# Side-chain requirements of a nanobody against the gamma subunit of dissimilatory sulfite reductase

The target was the gamma subunit of dissimilatory-type sulfite reductase, a protein of microbial sulfur metabolism. Its site was a largely helical surface on which charged and polar side chains accompanied a phenylalanine.

Target sequence: MATRTIAGKTVQVNDEGFMTNAAEWTREMAPELAQGEGIAELTPAHWKVIDFCRESASNLDGKSPTLRQITTGTGISTKELFALFPKGPAKKVAKISGLGKPEGCV

Starting nanobody sequence: QLQLVESGGGLVQAGGSMRLSCAASRNISTDLVGWHRQAPGKQRELVAKILYIWTDYADSVKGRFTISRDNTKNTVYLQMNSLKVEDTAVYYCAAYDFAAQQRYWGQGTQVTVSS

In silico complex, binder last:
Amino acid sequence: MATRTIAGKTVQVNDEGFMTNAAEWTREMAPELAQGEGIAELTPAHWKVIDFCRESASNLDGKSPTLRQITTGTGISTKELFALFPKGPAKKVAKISGLGKPEGCV
Amino acid sequence: QLQLVESGGGLVQAGGSMRLSCAASRNISTDLVGWHRQAPGKQRELVAKILYIWTDYADSVKGRFTISRDNTKNTVYLQMNSLKVEDTAVYYCAAYDFAAQQRYWGQGTQVTVSS
């Protein structure tokens, strides 16, 4: 467990880089977190996914949804998700959204 | 734009049941849809919400109210059982459109529970 400063606020993160208290996240943190995942700009399409994941987390014990849950719940294709979040969309979305690692994700 | 129209409210005796409907002007299967209520002199509160396969309820209504939807009719329902006088309020349907990043509200329907 470590602390990080994101958008001027101190938050707790685990060794894999996931925030451990979803309540510490603010919307203003997302662009900085995204840059750490190699995403320079958050478009409305990115925010659709982020907001879906944030709204879902209370039903997933603070974890972000899996890739399949995102595609099914939003209607966004796997191909589009990989275009928005290259090289591991489910993990990247979880980190950017300040949520725990998706179930079954390594 | 999304338009929401609530119906099904009215007067009901305590212990009774009532079903509210919220008809949407487009498919809302991927929206976050909820029922909120506002009693006189009180703040509007979330009663129930549905997203994807997940439903959540306020503690005060758990076990008595059920949110559901029929995507073929673009309609979300609130089945209210074992009604109490404290359930008296104006009930509002709300939908959050993730693509537009906007929340839309209906005009509300009055539910009055008499003792």

All structures and changes in binding were computed, not measured. Residues are numbered sequentially along each chain, without an antibody scheme. At each step, a script edited the incumbent, the best binder so far.

## Contacts with target K48 and E55

The first step, A99S in CDR3, gave tighter predicted binding than the starting design. Alanine had only grazed target K48, whereas serine hydrogen-bonded to it, suggesting that a small polar group suited this spot. The edit was kept.

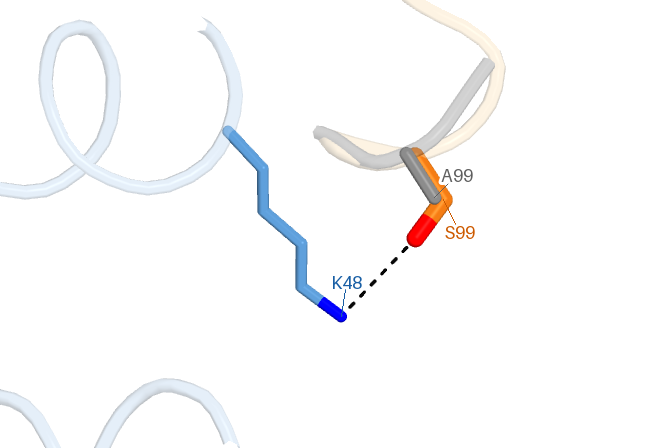
A99S beside target K48, with the old side chain in gray, the new in orange and the target residue in blue. Throughout, dashed lines are the polar contacts of just the one model drawn; a bond that most other predictions lack is treated as absent in the text.

The result of L32S with D56L was improved predicted binding. In CDR1, S32 stayed against target E55 and added a hydrogen bond to it; in CDR2, L56 replaced a hydrogen bond to target N59 with packing. The pose shifted, moving binder Y52 from target Q69 and T72 to K48 and T74. Both edits were carried forward, though neither could be credited alone.

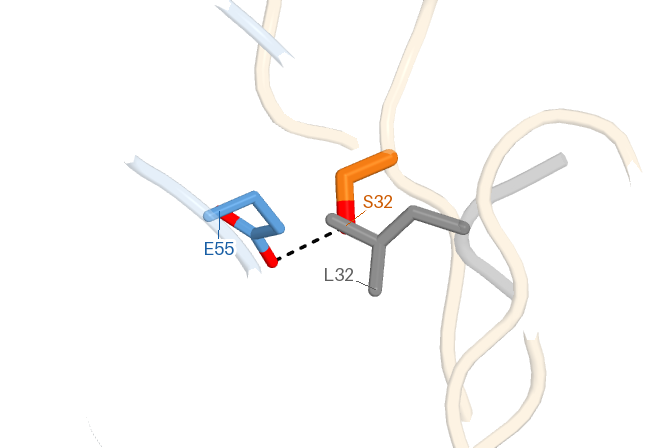
L32S beside target E55.

## CDR3 and the acidic helix

Bearing S32K, L51E, F98R and Q101K, the binder was predicted to bind far less strongly than the incumbent. No reliable pose emerged. Binder L51 had rested against target F52 and E55, so glutamate there may have introduced repulsion, although the F98 and Q101 contacts were also at stake.

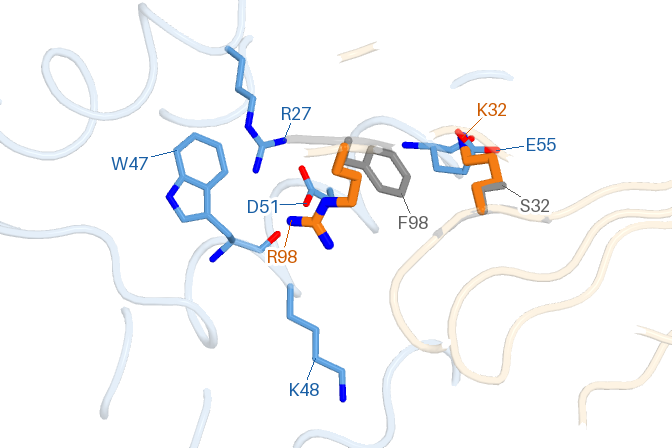
F98R and S32K laid onto the earlier pose, with target R27, W47, K48, D51 and E55.

What W54T with F98Y did to predicted binding was reduce it sharply. T54 hydrogen-bonded to target E55 but lacked the tryptophan's contacts with G73. In the shifted pose, Y98 left target R27 and E55 for P44, W47 and K48 and hydrogen-bonded to D51, while binder S32 lost E55. The new contacts apparently did not compensate for the old.

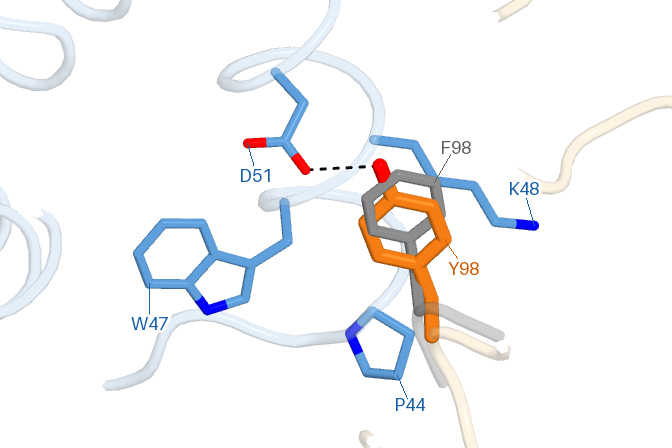
F98Y with target P44, W47, K48 and D51, the old binder laid onto the new pose.

As a variant of the incumbent, K49E with F98E was a far weaker predicted binder. It could not be placed with confidence. Binder K49 had formed a salt bridge with target E55, and F98 had lain against D51 and E55, so both new carboxylates probably faced like charges.

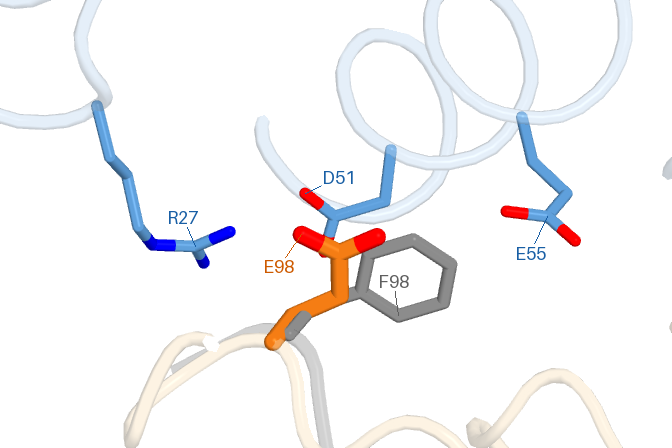
F98E laid onto the earlier pose, with target R27, D51 and E55.

## Target E55 and the rim at R27

Set against the incumbent, K49I with S99T was predicted to bind about equally well. Isoleucine gave up the salt bridge to target E55 and leaned on N59, while threonine, like serine, only brushed target R27. The bridge therefore seemed replaceable in this setting, but neither edit was kept.

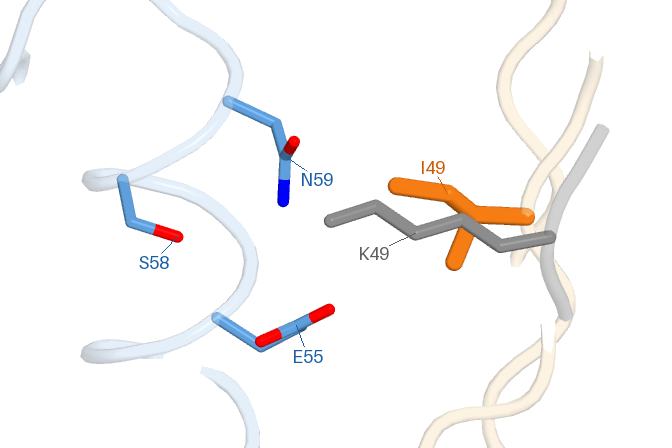
K49I with target E55, S58 and N59.

The reversal S99A left predicted binding essentially unaffected. Either residue made only glancing contact with target R27. The serine's earlier hydrogen bond to target K48 was absent after the second step's change of pose, which probably explained its dispensability. The incumbent retained S99.

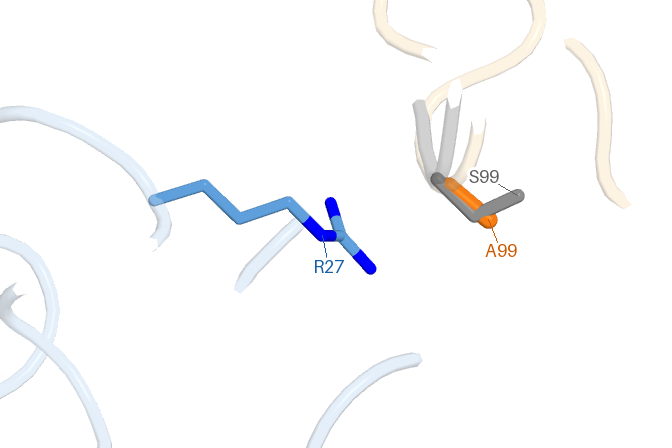
S99A beside target R27.

## The surface around target F52 and E55

Bearing S32M, L51F, Y52F and L56W, the binder was expected to bind much less strongly. M32 touched target E55 without the serine's hydrogen bond, F51 reached additionally to target S56, and W56 lost N59 without finding a steady partner. As the pose shifted, the binder's ring at position 52 moved from target K48 and T74 to Q69, T72 and G73, and binder I53 lost its backbone bond to G73. The combined bulk may have displaced CDR2.

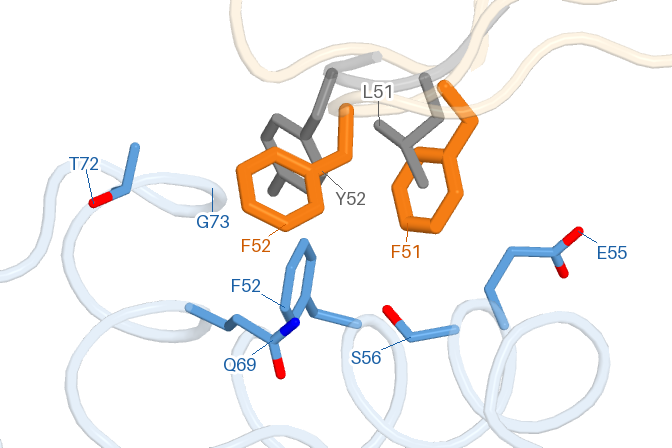
Y52F and L51F with target F52, E55, S56, Q69, T72 and G73, the old binder laid onto the new pose.

The effect of S32H alone was a large reduction in predicted binding. Histidine preserved both packing and hydrogen bonding with target E55, but binder K49 lost its salt bridge to that residue. Because the variant containing K49I had tolerated this loss, the contacts did not fully explain the result.

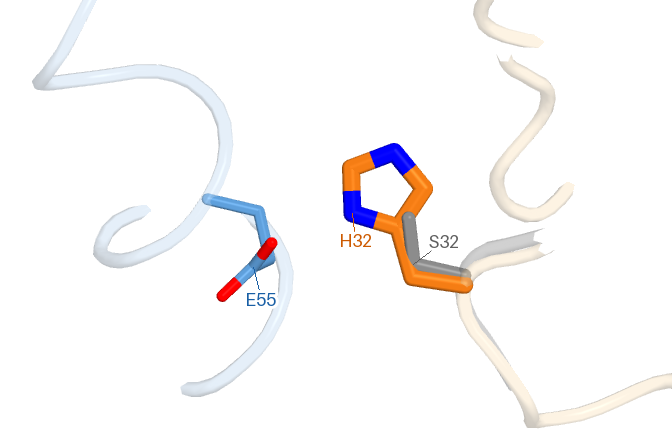
S32H beside target E55.

The variant combining S32D and F98P was a much weaker binder in the prediction. No dependable pose was found. Aspartate presumably met repulsion from target E55, while proline removed the aromatic ring that had covered D51 and E55 and may have distorted the backbone that bonded to target R27.

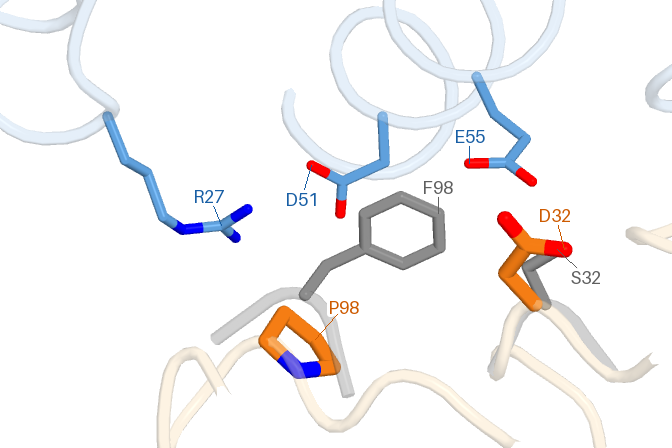
F98P and S32D laid onto the earlier pose, with target R27, D51 and E55.

Compared with the incumbent, L51H with W54K was predicted to bind more weakly. H51 retained target F52 and E55 and added D51. K54 kept target F52 and the backbone bond to G73 but no longer packed against E55, S56 or G73, and binder Q101 lost its hydrogen bond to target E28. A slender lysine plausibly covered this surface less well than an indole.

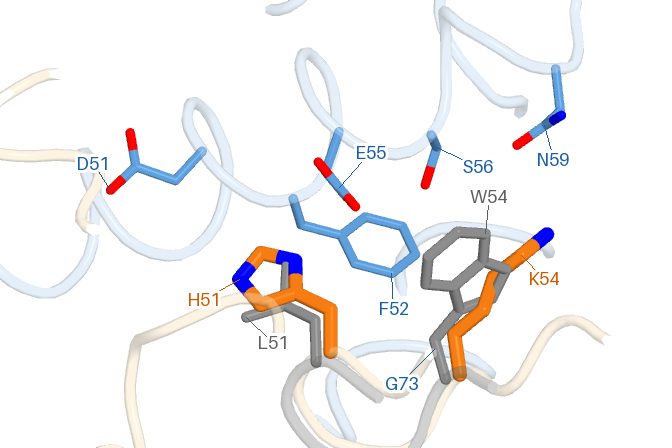
W54K and L51H with target D51, F52, E55, S56, N59 and G73.

The outcome of K49H with L51M was far poorer predicted binding. Mostly neutral histidine replaced the lysine paired with target E55, and flexible methionine replaced the leucine against F52 and E55. Without a trustworthy pose, the loss could not be assigned to either.

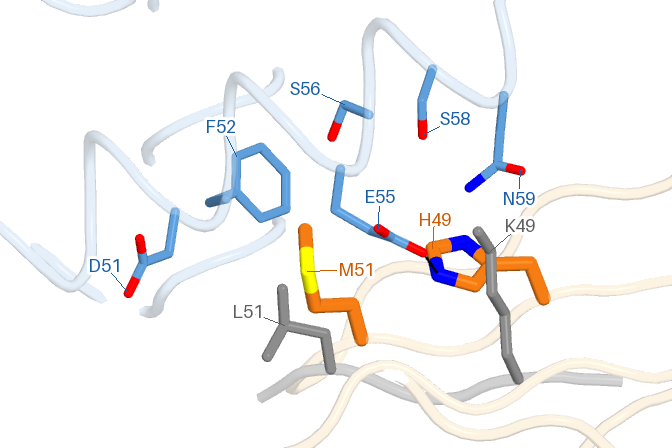
L51M and K49H with target D51, F52, E55, S56, S58 and N59.

Carrying S32D, L51Y, L56D and F98W, the binder was computed to bind far less strongly. Its placement was uncertain. Aspartate had been accommodated at position 56 in the starting design, so likelier causes were the acid at position 32, facing target E55, or crowding by larger rings near D51 and F52.

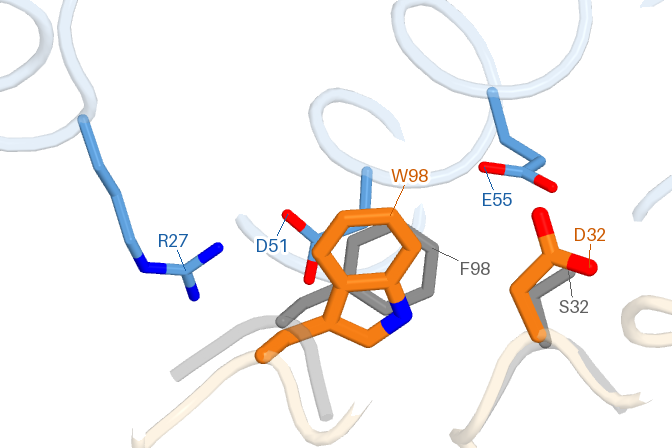
F98W and S32D laid onto the earlier pose, with target R27, D51 and E55.

What W54Y did on its own was lower predicted binding greatly. Tyrosine maintained the contacts with target F52, S56 and G73, including the backbone bond, but lost E55, and binder Q101 no longer hydrogen-bonded to target E28. Aromatic character alone seemed insufficient, with the breadth of the indole probably important.

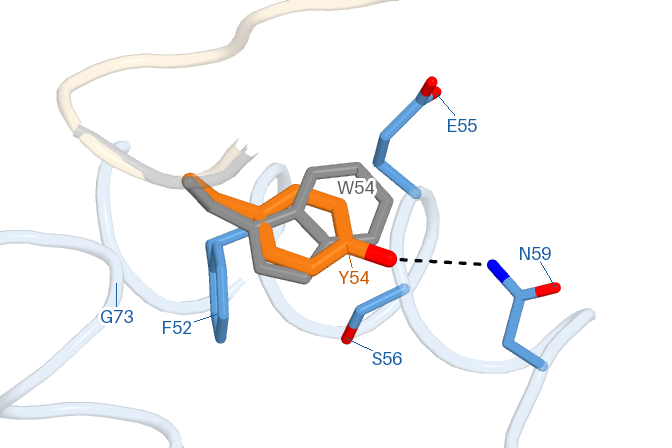
W54Y with target F52, E55, S56, N59 and G73.

As a variant of the incumbent, L51R with F98Y was a far weaker predicted binder. It yielded no convincing pose. Although target acids lay nearby, arginine may have been ill suited to the leucine's place against target F52. F98Y had also appeared in an earlier losing variant and could have contributed.

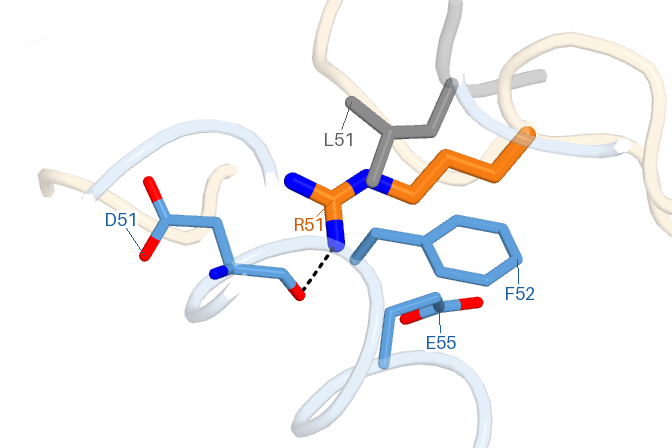
L51R with target D51, F52 and E55.

## CDR1 and the edge at target G73

Against the incumbent, still the design from the second step, the combination of D31H, S32R, I53L and S99A was predicted to bind more tightly. R32 replaced the serine's hydrogen bond to target E55 with a salt bridge. L53 kept its packing and backbone bond with target G73 but released T72 and T74, while binder W54 and F98 lost packing against G73 and E55, respectively.

Position 31 had no steady target contact before or after, and A99, neutral when tried alone, merely skimmed target R27. The new charge pair was thus a plausible source of the gain, though it was not isolated. All four edits were kept.

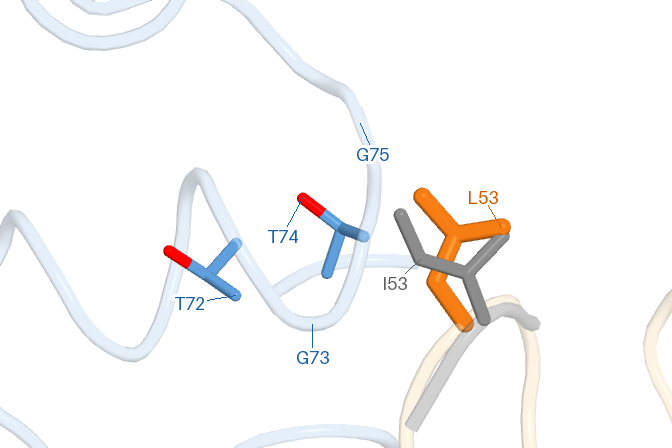
I53L with target T72, G73, T74 and G75.

The net result of L53Q with A99R was essentially unchanged predicted binding. Glutamine preserved the contacts with target G73 and added a hydrogen bond to the G75 backbone, but binder Y52 lost target T74, perhaps offsetting it. R99 scarcely reached target R27. Neither edit was adopted.

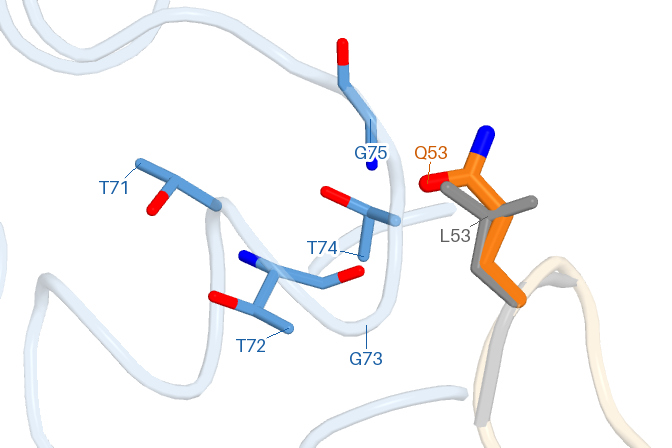
L53Q with target T71, T72, G73, T74 and G75.

## The interface as a whole

The best design came from the sixteenth step and differed from the start by D31H, L32R, I53L and D56L. Its predicted binding was far better than the starting design's, and its interface was modelled with confidence.

Final nanobody sequence: QLQLVESGGGLVQAGGSMRLSCAASRNISTHRVGWHRQAPGKQRELVAKILYLWTLYADSVKGRFTISRDNTKNTVYLQMNSLKVEDTAVYYCAAYDFAAQQRYWGQGTQVTVSS

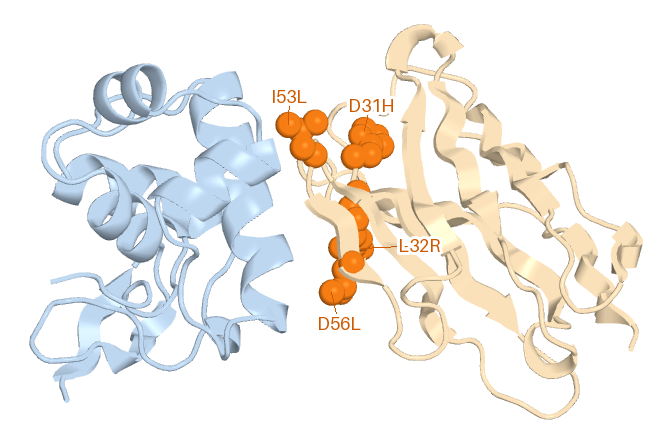
The final complex, with the target in pale blue, the binder in pale orange and side chains differing from the start as orange spheres.

The predictions favored a binder that met target E55 with arginine at position 32 and lysine at 49, although isoleucine was tolerated at 49 in one variant. Beside these charges, they favored nonpolar cover: L51 and especially W54 against target F52 and E55, and L56 against N59. Binder Y52 lay against target K48 and T74, while position 53 bonded to G73 through its backbone and accepted several side chains. In CDR3, F98 engaged target R27 and D51, and Q101 engaged R27 and E28, whereas position 99 was permissive.

The predictions disfavored histidine at position 32 and tyrosine in place of W54. On the less direct evidence of combined edits, they also argued against other small replacements for W54, acids facing target D51 and E55, and any of the substitutions tried for L51 or F98.